Engineer: The target is the ribonuclease P protein component from Bacteroidales: MANTLHKSERLDKKKVIEKMFSGGSRSFSVFPLRVVYLPVEEMEAPASILISVSKRRFKRAVKRNRVKRQIREAYRMNKHELLHVLEEKQCRLAIAFIYLSDQLVASSLVEERIKTALARIAENL

The starting nanobody, numbered sequentially along its chain, is: QLQLVESGGGLVQAGGSMRLSCAASRNVDDYFMGWHRQAPGKQRELVAKIFDDITYYADSVKGRFTISRDNTKNTVYLQMNSLKVEDTAVYYCAATDNEIQKTYWGQGTQVTVSS

A model of the two together, with the target as the first chain:
Amino acid sequence: MANTLHKSERLDKKKVIEKMFSGGSRSFSVFPLRVVYLPVEEMEAPASILISVSKRRFKRAVKRNRVKRQIREAYRMNKHELLHVLEEKQCRLAIAFIYLSDQLVASSLVEERIKTALARIAENL
Amino acid sequence: QLQLVESGGGLVQAGGSMRLSCAASRNVDDYFMGWHRQAPGKQRELVAKIFDDITYYADSVKGRFTISRDNTKNTVYLQMNSLKVEDTAVYYCAATDNEIQKTYWGQGTQVTVSS
Repeated sequence: MANTLHKSERLDKKKVIEKMFSGGSRSFSVFPLRVVYLPVEEMEAPASILISVSKRRFKRAVKRNRVKRQIREAYRMNKHELLHVLEEKQCRLAIAFIYLSDQLVASSLVEERIKTALARIAENL
Repeated sequence: QLQLVESGGGLVQAGGSMRLSCAASRNVDDYFMGWHRQAPGKQRELVAKIFDDITYYADSVKGRFTISRDNTKNTVYLQMNSLKVEDTAVYYCAATDNEIQKTYWGQGTQVTVSS
């Protein structure tokens, strides 16, 4: 599988919020991330993601966008095992990553935490 | 044990406003906080939820109700504007830990909207 992130693998914020709060979602924290996920019935990709970095955490958009890029890159590079499990189980997931820190962190830490999060999702499917 | 205490309910005329508060006995930053309501003879229904600064509203209250939180006081609010008689219900505060699939409930506060 390629390490790309297609448009079909990205959710708009309104749709993810509606799905996350419709019931049946599960969540956990792997600091600095809160991870929320739920099965969805119809989606082109096996998984789609939303990344949320609050203005309460960073008032400047450049910092919020930096964190979003770190998370997006980490997901893009590490999603393939989860996608394989989803195909085996014939599941589709909506996944939200919510950044909980007031501090920027190294990209290597973000990647390590994303790997942990994705493995934990896969184990609980 | 997490305890939730609602306050701010009462009688209000249609078109009026009211603010409900929910005080938590400890830090609730990691919980999905929400308000549900139960009208006489009806099932309890979700009104609004909040996590961090992400919010959700039932269609019946969108544009009229606003959920918010004050993390320094472990308190969640529901601002209710343009109240209608059909908003009459007992309003319950809820805290959900989706990791363990557990929801903690308050005792409820009555909201009565008169015409």

Analyst: None of these binders has been made or tested, so all structures and outcomes are predictions.

Engineer: The binder's Ile54, in CDR2, rests against target Ile17 and Ile98. Does I54F weaken or strengthen the association?

Analyst: It is predicted to strengthen it greatly, and this becomes the working design. Phe54 keeps both contacts and adds target Phe21, Leu50 and Ser52. The larger ring probably fills a mostly hydrophobic patch that isoleucine only partly covers.

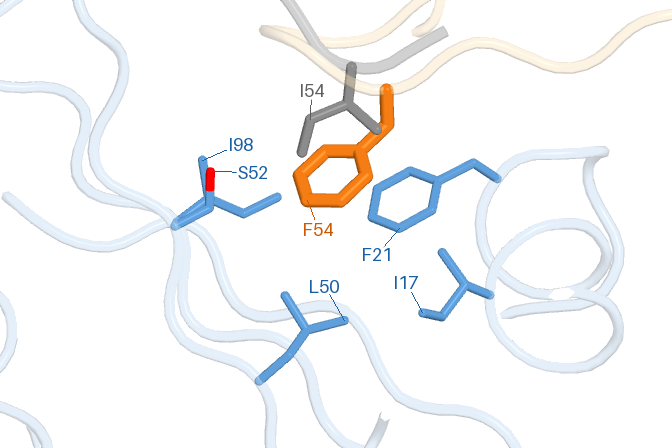
I54F is shown with the old side chain gray, the new one orange, and target Ile17, Phe21, Leu50, Ser52 and Ile98 blue. Throughout, dashed lines are the polar contacts of just the one model drawn; the discussion ignores those that don't recur across predictions.

Engineer: Next door, binder Asp53 hydrogen-bonds to target Ser54 and forms a salt bridge with Arg56. Does D53H hurt binding?

Analyst: Yes, predicted binding suffers, so Asp53 stays. Histidine only grazes target Ser52 and Ser54, and losing both polar interactions is the likely cost.

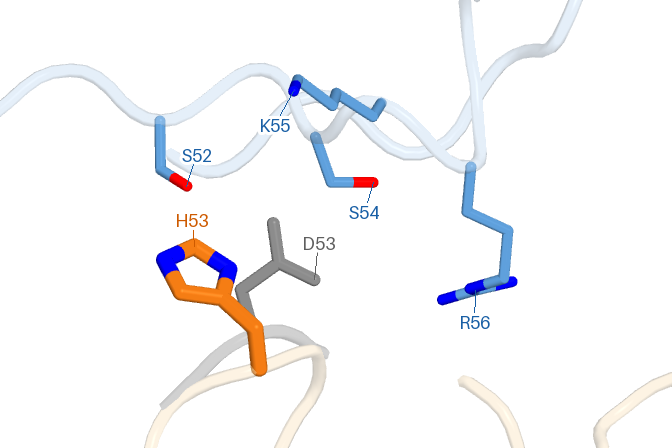
D53H is shown with target Ser52, Ser54 and Arg56.

Engineer: Binder Asp52 also pairs with target Arg56 and touches Ile98. Does D52Y leave affinity intact?

Analyst: Predicted affinity actually increases, and the substitution is kept. Tyr52 lies against target Arg34, Ile98 and Leu100, suggesting that aromatic packing is worth more here than the salt bridge.

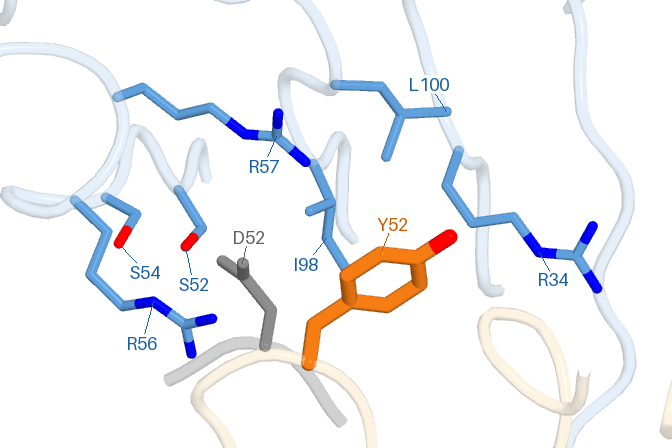
D52Y is shown with target Arg34, Arg56, Ile98 and Leu100.

Engineer: Lys49 in CDR2 touches target Ser22 and hydrogen-bonds to its backbone. Does K49Q disrupt the association?

Analyst: No, the modelled association is about the same, and Lys49 stays. Glutamine bonds to the backbone of target Phe21 instead, apparently an even trade.

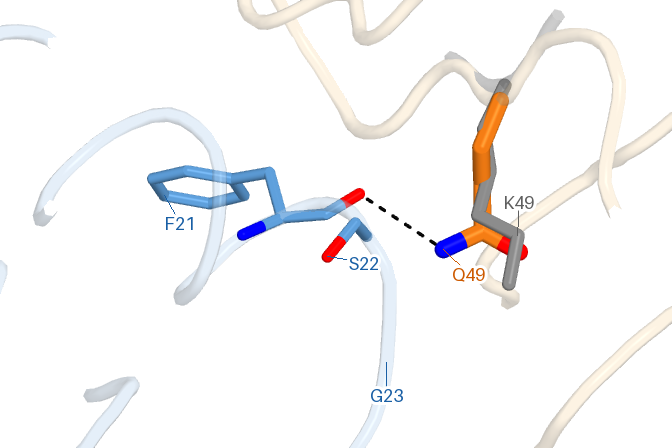
K49Q is shown with target Phe21, Ser22 and Gly23.

Engineer: Phe51 in CDR2 contacts target Phe21, Arg34, Val36 and Ile98. Does F51K weaken or strengthen binding?

Analyst: It sharply weakens predicted binding, so Phe51 remains. No reliable pose emerges, but a charged side chain plausibly fits poorly among hydrophobic groups and beside an arginine.

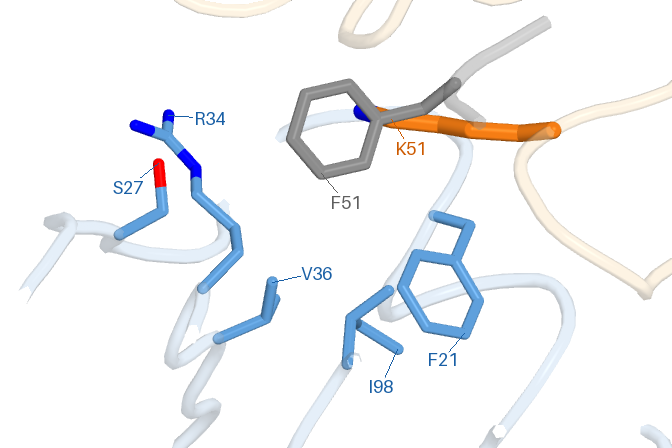
F51K is shown with target Phe21, Arg34, Val36 and Ile98.

Engineer: Binder Phe54 now meets target Phe21, Leu50, Ser52 and Ile98. Does F54L hurt binding?

Analyst: Yes, the predicted loss is large, and Phe54 stays. Leucine reaches only target Phe21 and Ile98, so hydrophobicity without the ring's breadth seems insufficient.

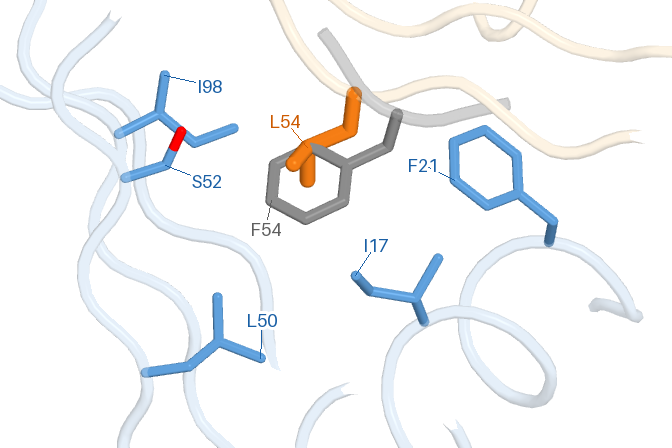
F54L is shown with target Phe21, Leu50, Ser52 and Ile98.

Engineer: Asp30 in CDR1 forms a salt bridge with target Arg34, while Asn98 in CDR3 hydrogen-bonds to target Ser25 and touches Arg26. Does D30H+N98G leave affinity intact?

Analyst: Computed affinity rises, and both substitutions enter the working design. His30 lies against target Arg34 and bonds to it through its own backbone, while Gly98 makes a backbone-to-backbone hydrogen bond with target Ser27. Glycine may let the loop approach more closely, but this step cannot divide the credit.

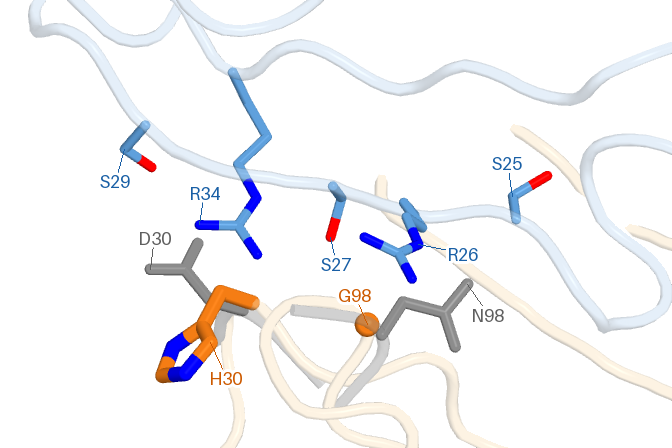
D30H+N98G is shown with target Ser25, Arg26, Ser27 and Arg34.

Engineer: Binder Tyr52 contacts target Arg34, Ile98 and Leu100, and binder Gly98 holds that backbone bond. Does reverting both, Y52D+G98N, disrupt the association?

Analyst: Yes, the predicted association is weaker, so neither is kept. Asp52 regains target Arg56 and Asn98 regains target Ser25, which apparently fails to repay the lost ring packing and backbone bond.

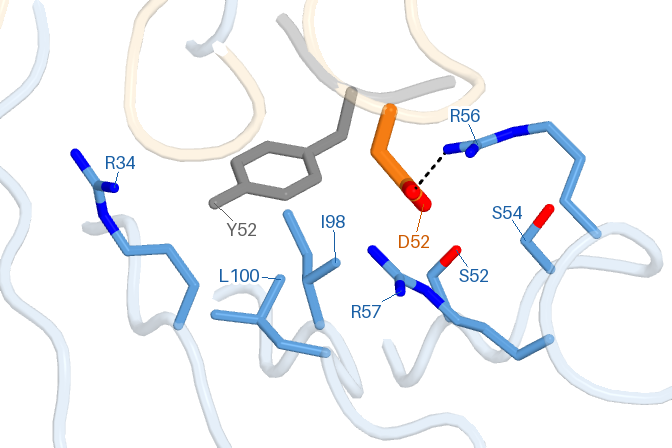
The Y52D substitution is shown with target Arg34, Arg56, Ile98 and Leu100.

Engineer: Beside that same Tyr52, binder Asp53 hydrogen-bonds to target Ser54. Does Y52D+D53S weaken or strengthen the association?

Analyst: It weakens it greatly in the prediction, and the pair is dropped. Asp52 again pairs with target Arg56, but Ser53 merely brushes target Ser52, and binder Gly98 loses its backbone bond. Several losses probably add up.

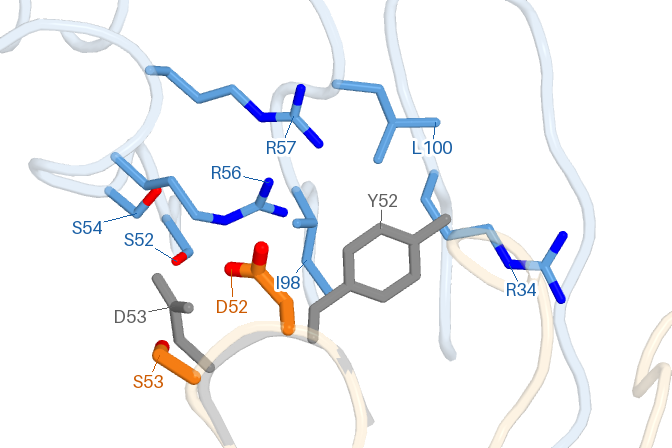
Y52D+D53S is shown with target Arg34, Ser52, Ser54, Arg56 and Ile98.

Engineer: Binder Asp53 has its bond to target Ser54, and binder Phe54 currently touches target Ile17, Phe21, Leu50, Ser52 and Ile98. Does D53E+F54L hurt binding?

Analyst: Yes, modelled binding is far worse, and the working design stands. Glu53 bonds to target Ser52 and touches Ser54, while Leu54 keeps only target Phe21 and Ile98. The earlier F54L result suggests leucine could explain the drop, leaving glutamate's effect unclear.

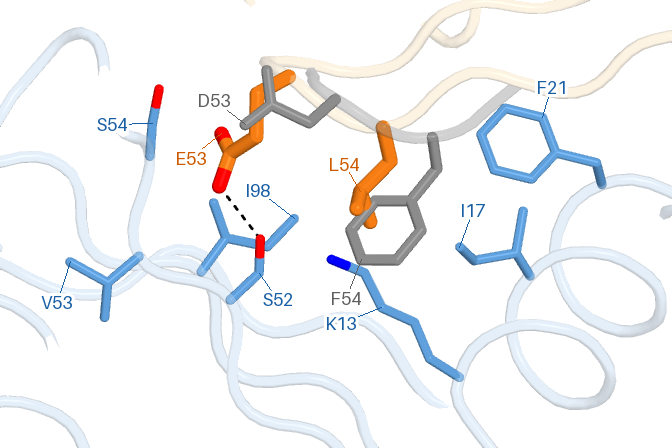
D53E+F54L is shown with target Ile17, Phe21, Ser52, Ser54 and Ile98.

Engineer: Tyr56 in CDR2 leans on target Glu18 and Ser22. Does Y56N leave affinity intact?

Analyst: Yes, predicted affinity holds, though without a gain Tyr56 stays. Asparagine keeps the Glu18 contact, and binder Phe32 and Thr96 pick up target Gly23. This ring appears dispensable.

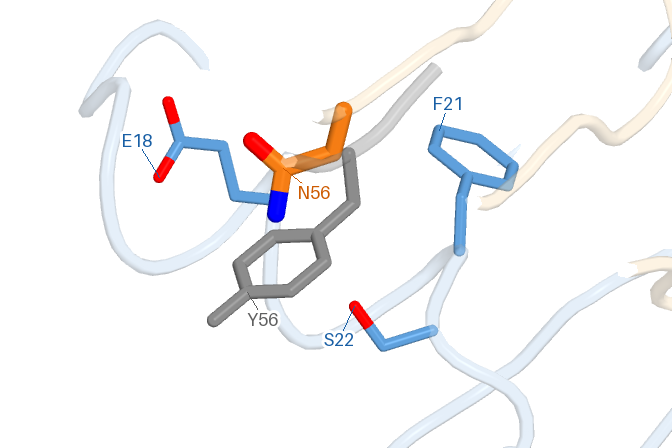
Y56N is shown with target Glu18, Phe21 and Ser22.

Engineer: With binder Phe54 covering its patch, target Ile17 included, does F54L alone disrupt the current design's association?

Analyst: Yes, the predicted disruption is again severe, so Phe54 is retained. Leucine touches target Ile17 and Ile98 this time but still misses Leu50 and Ser52, which supports the need for a broad ring.

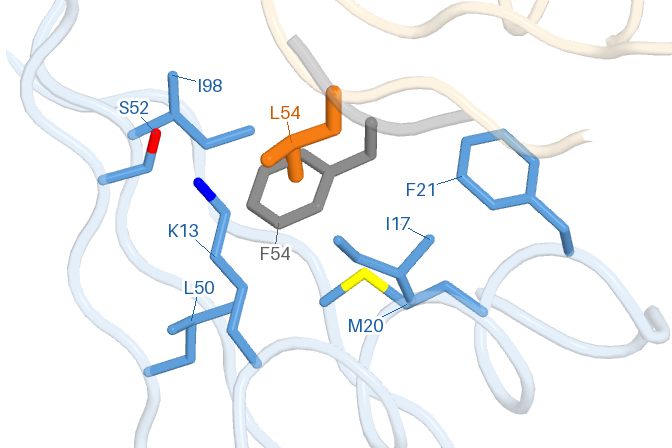
F54L is shown with target Ile17, Phe21, Leu50, Ser52 and Ile98.

Engineer: Glu99 in CDR3 sits against target Phe28 and forms a salt bridge with Arg34. Does E99Y weaken or strengthen binding?

Analyst: It is predicted to weaken it, and Glu99 stays. Tyrosine only skims target Arg26, Ser27, Phe28 and Arg120, probably giving up the charge pair without firm packing in return.

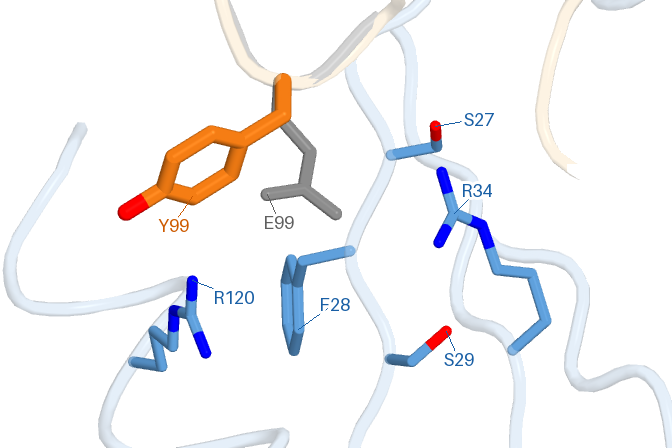
E99Y is shown with target Ser27, Phe28, Arg34 and Arg120.

Engineer: Binder Gly98 pairs its backbone with that of target Ser27. Does G98Y hurt binding?

Analyst: Yes, computed binding falls steeply, so glycine remains. Tyrosine touches target Gly23, but the backbone bond is gone, as is binder His30's packing against target Arg34. The bulky ring may displace the loop.

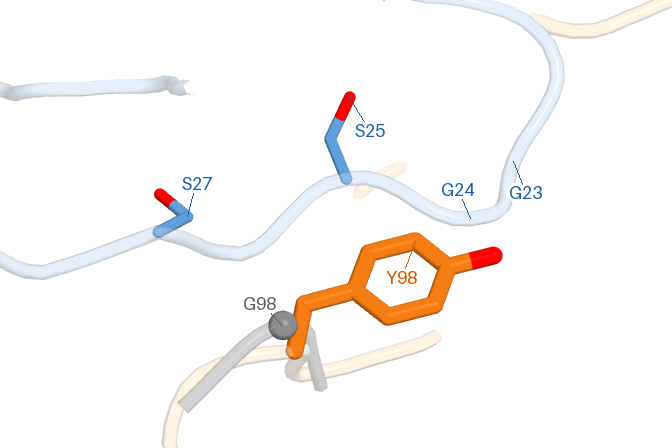
G98Y is shown with target Gly23, Gly24, Ser25 and Ser27.

Engineer: Phe32 in CDR1 touches target Ser27, and binder Phe51 contacts target Phe21, Arg34, Val36 and Ile98. Does F32V+F51S leave affinity intact?

Analyst: No, predicted affinity drops sharply, and both rings stay. Val32 meets target Phe21, Ser22 and Gly23, while Ser51 retains only target Phe21. Binder Phe54 also loses target Ile98. Given F51K, removing Phe51 is a likely contributor, though this step does not isolate it.

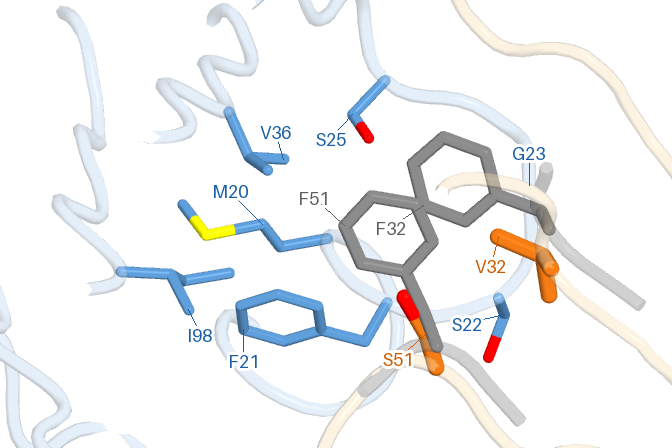
F32V+F51S is shown with target Phe21, Ser22, Gly23, Val36 and Ile98.

Engineer: Binder His30 rests on target Arg34 and bonds to it through the backbone. Does H30E disrupt the association?

Analyst: No, the predicted association is essentially unaffected, and His30 stays. Glutamate keeps those contacts and adds a salt bridge to target Arg34 and a hydrogen bond to Ser29. The contacts don't explain why no gain follows.

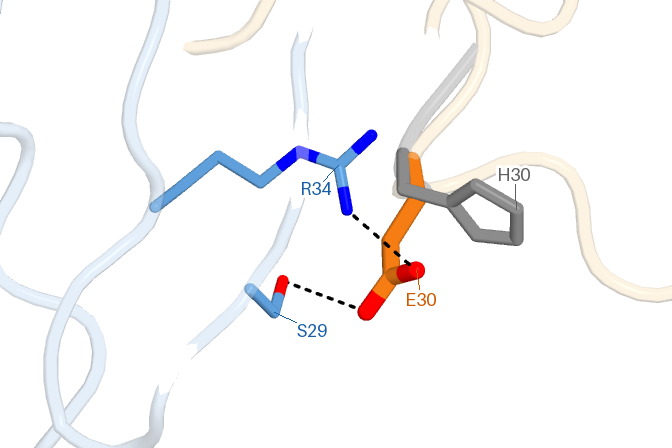
H30E is shown with target Ser29 and Arg34.

Engineer: Returning to binder Gly98 and its backbone bond with target Ser27, does G98D weaken or strengthen the association?

Analyst: It weakens the modelled association and is not kept. Aspartate touches target Arg26, hydrogen-bonds to Ser27 and pairs with Arg34. However, binder His30 loses its packing against target Arg34, and binder Phe54 loses target Ile17. Making room for a side chain here may shift the other loops.

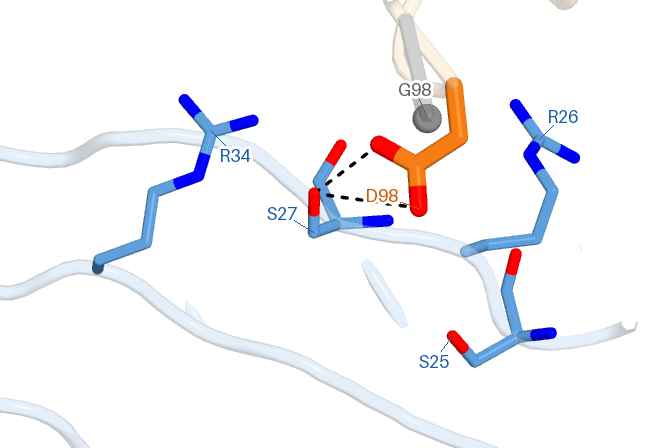
G98D is shown with target Ser25, Arg26, Ser27 and Arg34.

Engineer: Which design comes out best overall?

Analyst: The one carrying D30H+D52Y+I54F+N98G, which has a confidently modelled interface and is predicted to bind far better than the start: QLQLVESGGGLVQAGGSMRLSCAASRNVDHYFMGWHRQAPGKQRELVAKIFYDFTYYADSVKGRFTISRDNTKNTVYLQMNSLKVEDTAVYYCAATDGEIQKTYWGQGTQVTVSS

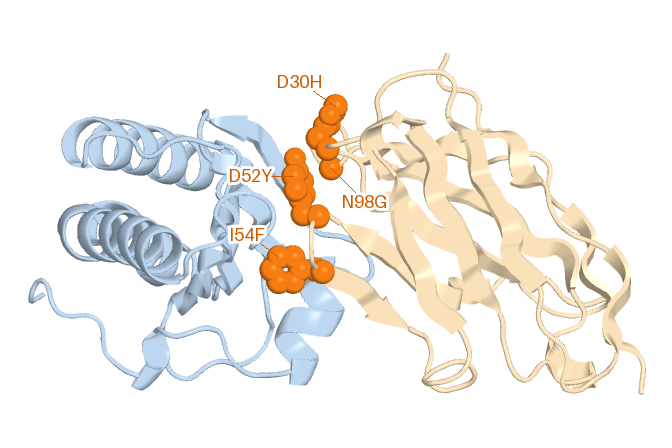
The final complex is shown with the target pale blue, the binder pale orange, and the side chains that differ from the start as orange spheres.

Engineer: What does this target want from a binder?

Analyst: The predictions favor an aromatic cluster in CDR2, with Phe51, Tyr52 and Phe54 covering the hydrophobic surface around target Phe21, Val36, Leu50, Ile98 and Leu100. Around it, they favor Asp53 for a hydrogen bond to target Ser54, Gly98 for backbone pairing with target Ser27, and an acidic residue at 99 facing target Arg34. Binder positions 30, 49 and 56 each tolerate the polar alternative tried alone.

On the binder, they argue against a charged or small polar residue at 51, a smaller aliphatic one at 54, histidine at 53, tyrosine at 99, and a bulky or acidic side chain at 98. Extra salt bridges do not reliably improve predicted binding, especially when packing is lost in exchange.